# Side-chain substitutions in a minibinder against a Paenibacillus DUF1617 protein

The target is a DUF1617 family protein from Paenibacillus.

Target sequence: MKIYNHQLEKLIVFLHSLELERKDSRMRTRFKNLLIDKLQTVMDETVEINKQYIAHDENNQPIKENGDYLIKDNVKRVADINELMNEAYEVPQDINNREMLLSIKDSVLNHSPATFKGDEADTYDMVCELVEQIEYE

Starting binder sequence: VSPRVAKAAEKFAEADDPELVEELYEAMRKLKKKGLDTIRNLGKGFRKILRKNGYDLPSAEEDDDDDDNFEILITVMRKIVKYILNFN

All structures and binding outcomes described here are a model's predictions, not measurements.

## Design 1: I74->A

The substitution I74->A, in the binder's fourth helix, is expected to hurt binding severely. I74 rests against target V13, whereas the alanine variant cannot be placed reliably on the target. A lone methyl group probably falls short of this hydrophobic partner. The starting sequence remains the current lead.

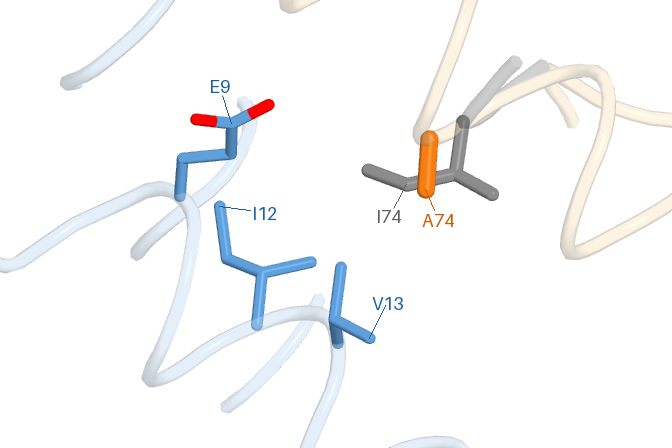
Binder I74->A near target E9, I12 and V13, with the old side chain in gray, the new one in orange and target residues in blue. Only one of the repeated predictions is pictured each time, with dashes for its possible hydrogen bonds; the text counts only contacts that most of the models share.

## Design 2: I74->V

With I74->V, the binder is far less likely to bind, by the model. Valine keeps isoleucine's branched, nonpolar character and is only one carbon smaller, yet no dependable complex emerges. Together with the alanine result, this suggests that the contact with target V13 needs isoleucine's full reach. I74 stays.

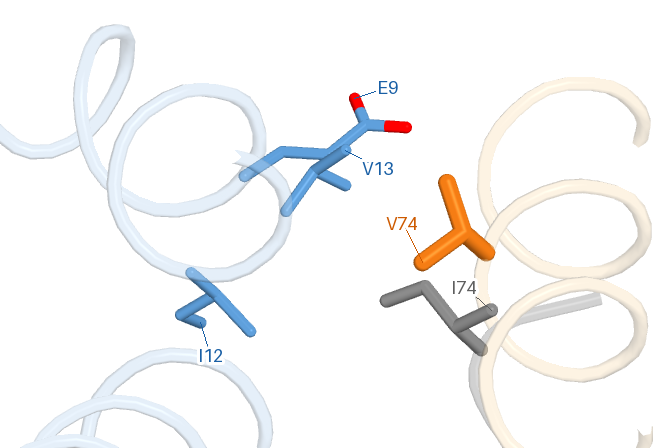
Binder I74->V, shown with target E9, I12 and V13.

## Design 3: R29->E

In the binder's second helix, R29->E is expected to hurt greatly. R29 only grazes target D44, and the glutamate variant has no clear placement to compare. Reversing the charge beside an aspartate plausibly turns attraction into repulsion, which can matter even without close packing. The current lead keeps R29.

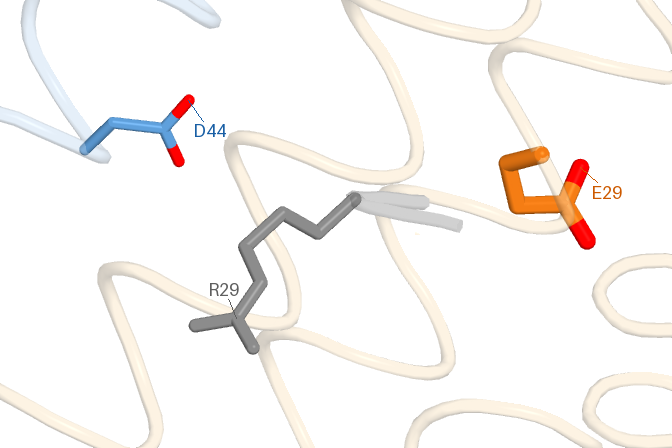
Binder R29->E beside target D44, with the variant overlaid on the earlier design's pose.

## Design 4: K32->L

The model makes binding much less likely after K32->L, also in the second helix. The binder's lysine lies along target Q40, hydrogen bonds to T41 and forms a salt bridge with D44. Leucine can supply neither polar interaction, which may be why its complex is left uncertain. The substitution is dropped.

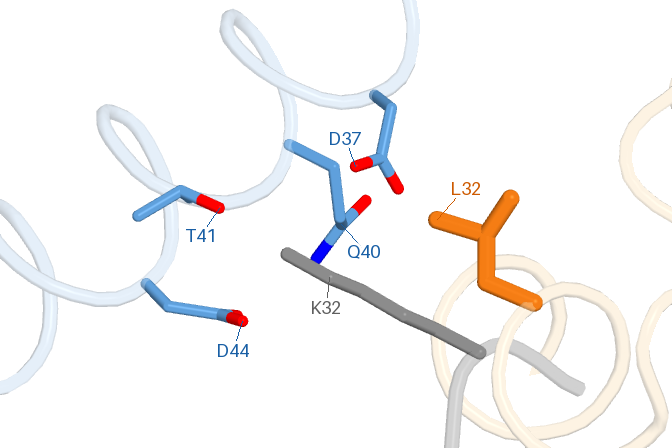
Binder K32->L among target D37, Q40, T41 and D44.

## Design 5: Y25->R

Y25->R, earlier in the same helix, leaves predicted binding about the same. Tyrosine hydrogen bonds to target D44 and leans on V47, while arginine keeps only the V47 contact. Elsewhere, binder K32 gains a salt bridge to target D37, and binder M28 loses its contact with target M43. These shifts may offset one another, and Y25 is retained.

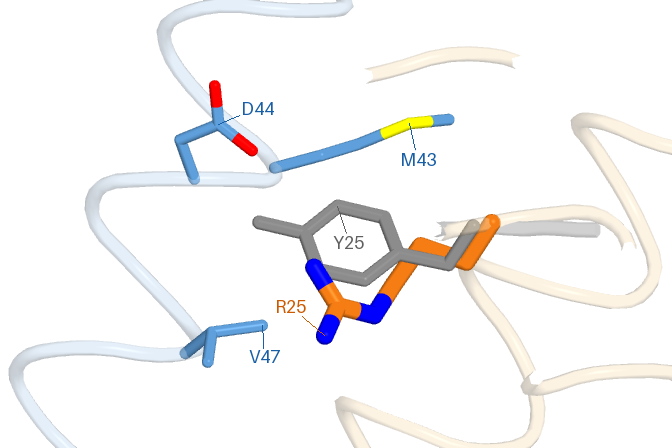
Binder Y25->R with target M43, D44 and V47.

## Design 6: R78->P

A large drop in the modelled likelihood of binding follows R78->P in the fourth helix. R78 sits against target E9 and forms a salt bridge with it; with proline, the model finds no convincing arrangement. Proline removes the positive charge and tends to disrupt helices, so either effect could contribute. R78 stays.

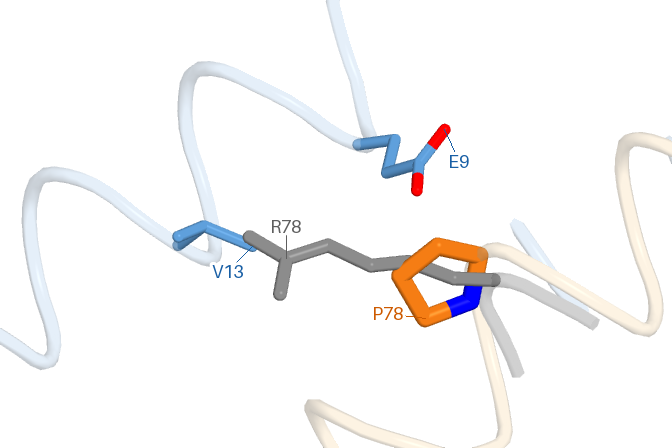
Binder R78->P next to target E9 and V13.

## Design 7: V81->F

V81->F, in the fourth helix, is expected to help binding greatly. Valine reaches only target M43, but phenylalanine contacts target L39, M43 and M85. Binder F70 also picks up a contact with target V13. The larger ring appears to fill a hydrophobic space that valine leaves partly empty, where flexible methionines can settle around it. This design becomes the current lead.

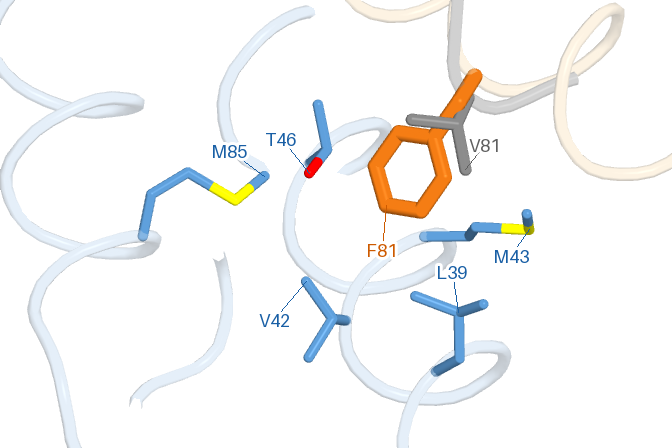
Binder V81->F among target L39, V42, M43, T46 and M85.

## Design 8: K32->F

Adding K32->F to the second helix makes the binder less likely to bind, by the model. In the current lead, this lysine forms a salt bridge with target D37, hydrogen bonds to that residue's backbone and to T41, and lies against Q40. Phenylalanine touches target I36, D37 and Q40 but makes none of those polar bonds. Binder I84 gains contact with target M43, while binder I39 loses target K32. As with leucine, nonpolar bulk seems a poor exchange for the charged amine, so the lysine stays.

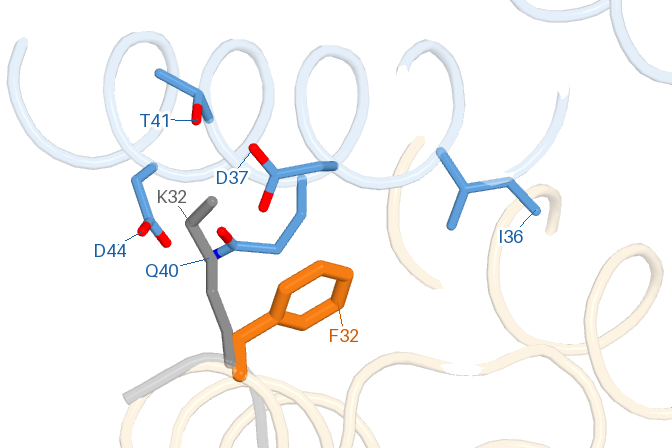
Binder K32->F with target I36, D37, Q40, T41 and D44.

## Design 9: T38->A

Little change in binding is expected from T38->A, in the loop between the binder's second and third helices. Threonine brushes target N33, and alanine has similarly faint contact with N33 and I36. Binder I84 gains contact with target M43 without evident benefit. The threonine side chain seems to contribute little, and the current lead is unchanged.

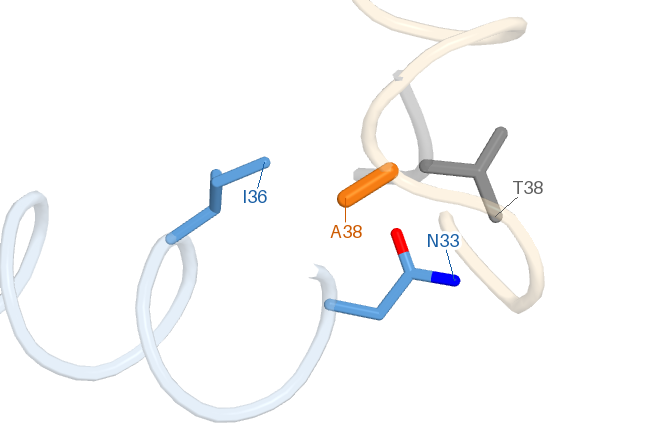
Binder T38->A near target N33 and I36.

## Design 10: F87->I

With F87->I in its C-terminal tail, the binder is about as likely to bind as before, by the model. Phenylalanine touches target N50, I54, Y69, I71 and R77, whereas isoleucine keeps only N50. Shedding so much contact at no clear cost suggests that the ring adds little overall. Isoleucine is not carried forward.

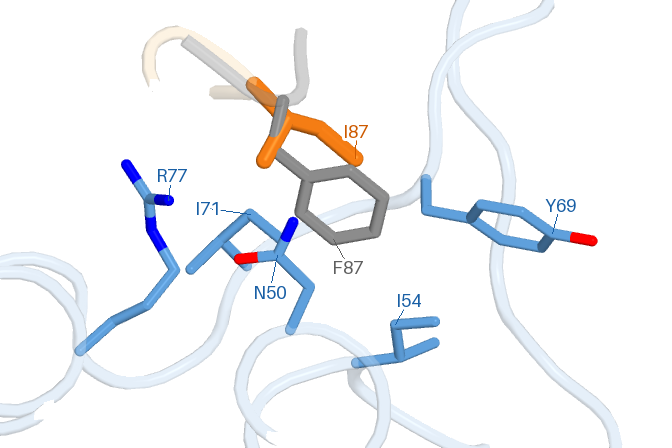
Binder F87->I with target N50, I54, Y69, I71 and R77.

## Design 11: R78->Y

The fourth-helix substitution R78->Y is expected to hurt badly. Arginine's packing and salt bridge with target E9 give way to a glancing contact from tyrosine. Tyrosine fits a helix much more readily than proline does, so the two results together point to the lost pairing with E9 as a likely shared cause. The current lead keeps R78.

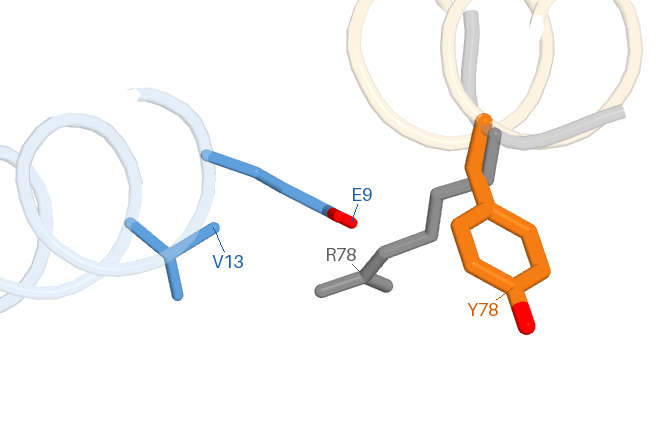
Binder R78->Y beside target E9 and V13.

## Design 12: D66->L

D66->L, near the start of the fourth helix, is expected neither to help nor to hurt. Aspartate and leucine both only skim target H16. Indifference to such different chemistry fits a position at the edge of the interface. D66 is retained.

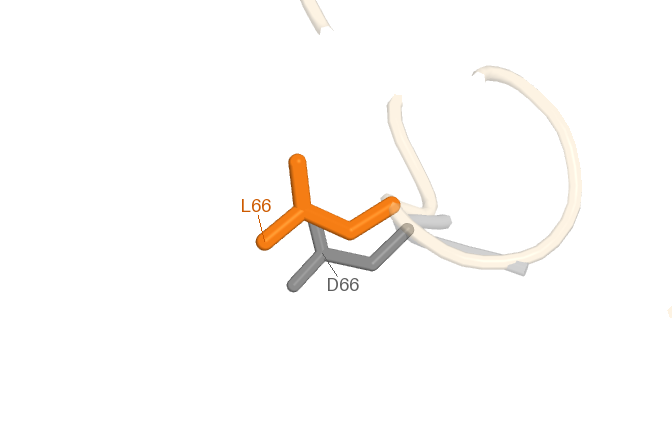
Binder D66->L, with no target residue near enough to be drawn.

## Design 13: L85->M

Binding becomes more likely, by the model, with L85->M at the far end of the fourth helix. Both residues make a backbone hydrogen bond to target R77, but methionine also reaches target I81 and the target's own M85. Its longer, unbranched chain probably extends to nonpolar surface that leucine misses. This design, carrying F81 and M85, is now the current lead.

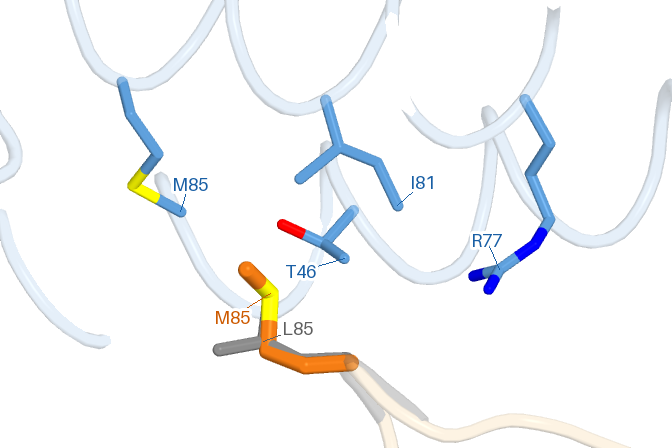
Binder L85->M among target T46, R77, I81 and M85.

## Design 14: F87->G

In the tail, F87->G is expected to help. Phenylalanine lies against target N50, I54, Y69 and I71 in the current lead, while glycine makes only marginal contact with target N50, Y69, I71 and R77. The neighboring binder residue, N88, gains a backbone hydrogen bond to target N50. Since isoleucine also removes the ring but brings no gain, the benefit may come from glycine's backbone freedom letting the tail form this bond. G87 joins the current lead.

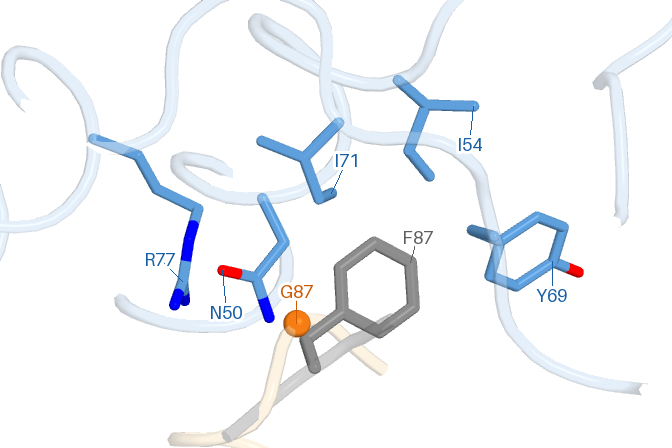
Binder F87->G with target N50, I54, Y69, I71 and R77.

## Design 15: G87->S

At the same tail position, G87->S leaves the binder less likely to bind, by the model. Serine lightly brushes target N50, I71 and R77, much as glycine does, but binder N88 loses its backbone hydrogen bond to N50. Added contact between binder M85 and target M85 does not make up the difference. This supports the idea that the tail benefits from a conformation most accessible to glycine, and G87 stays.

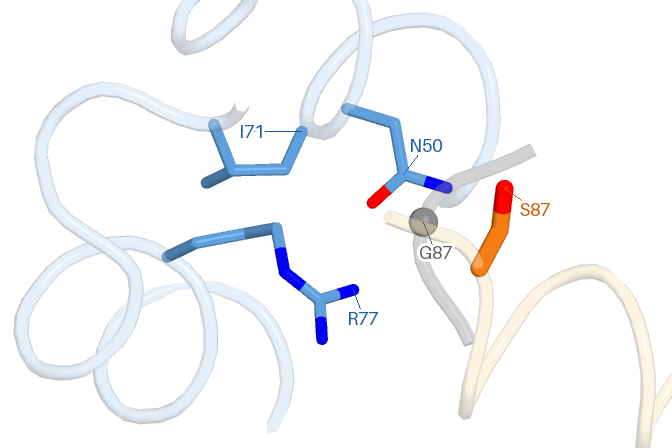
Binder G87->S near target N50, I71 and R77.

## Design 16: M77->R

M77->R, in the middle of the fourth helix, is expected to hurt severely. Methionine nestles against target I36, L39 and M43, and the arginine variant yields no trustworthy complex. Burying a charged group among these nonpolar side chains is probably too costly. The substitution is set aside.

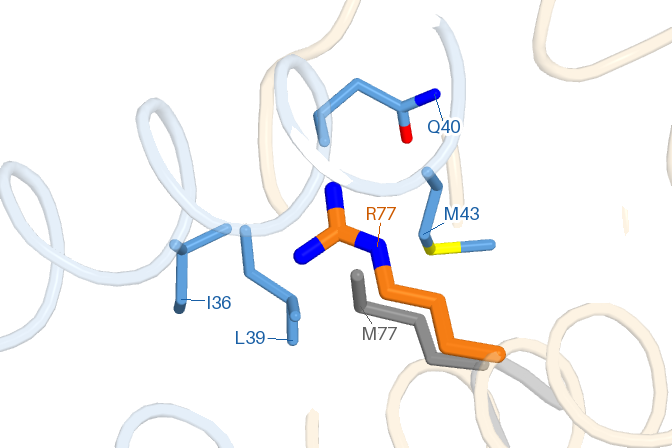
Binder M77->R among target I36, L39, Q40 and M43.

## Design 17: F81->Y

Predicted binding holds roughly steady with F81->Y in the fourth helix. Tyrosine keeps phenylalanine's contacts with target M43 and M85 but loses L39, and binder R78 no longer lies closely against target E9. The shared aromatic ring seems to be what counts, with the hydroxyl offering no clear advantage. F81 remains.

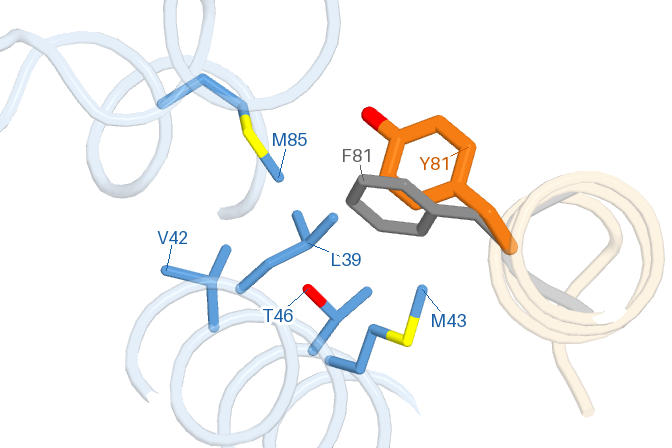
Binder F81->Y with target L39, V42, M43, T46 and M85.

## The resulting binder

The best design overall combines V81->F, L85->M and F87->G. By the model, it is far more likely to bind than the starting sequence, and its interface is predicted with confidence.

Final binder sequence: VSPRVAKAAEKFAEADDPELVEELYEAMRKLKKKGLDTIRNLGKGFRKILRKNGYDLPSAEEDDDDDDNFEILITVMRKIFKYIMNGN

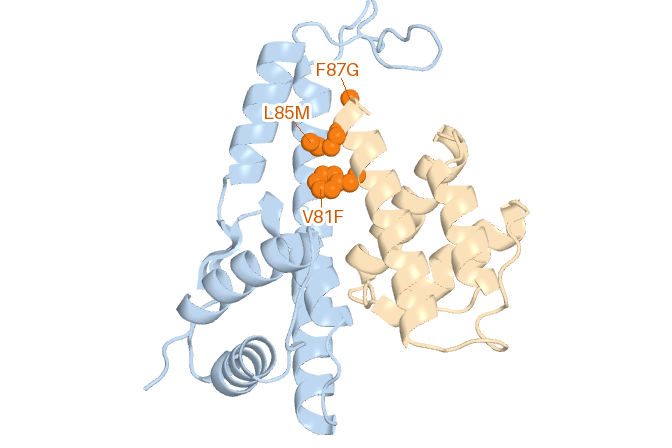
The whole final complex, with the target in pale blue, the binder in pale orange and side chains that differ from the start as orange spheres.

## What this target wants from a binder

The predictions favor a well-filled hydrophobic face on the binder's fourth helix. That means isoleucine at 74 against target V13, methionine at 77 against target I36, L39 and M43, an aromatic ring at 81 against target M43 and M85, and methionine at 85 reaching target I81. Binder F70, L73 and I84 extend this face in the modelled complex, although no substitution tests them.

Around that core, the predictions favor positive side chains facing the target's acidic residues: binder R78 with target E9, binder K32 with target D37 and T41, and binder R29 with target D44. In the tail they favor glycine at 87, apparently because it lets binder N88 hydrogen bond to target N50. Binder positions 25, 38 and 66 each tolerate the one alternative tried.

The changes to avoid in the binder, by the model, are shrinking I74, placing a charge at 77, putting proline at 78, and trading the basic residues at 29, 32 or 78 for acidic or largely nonpolar ones.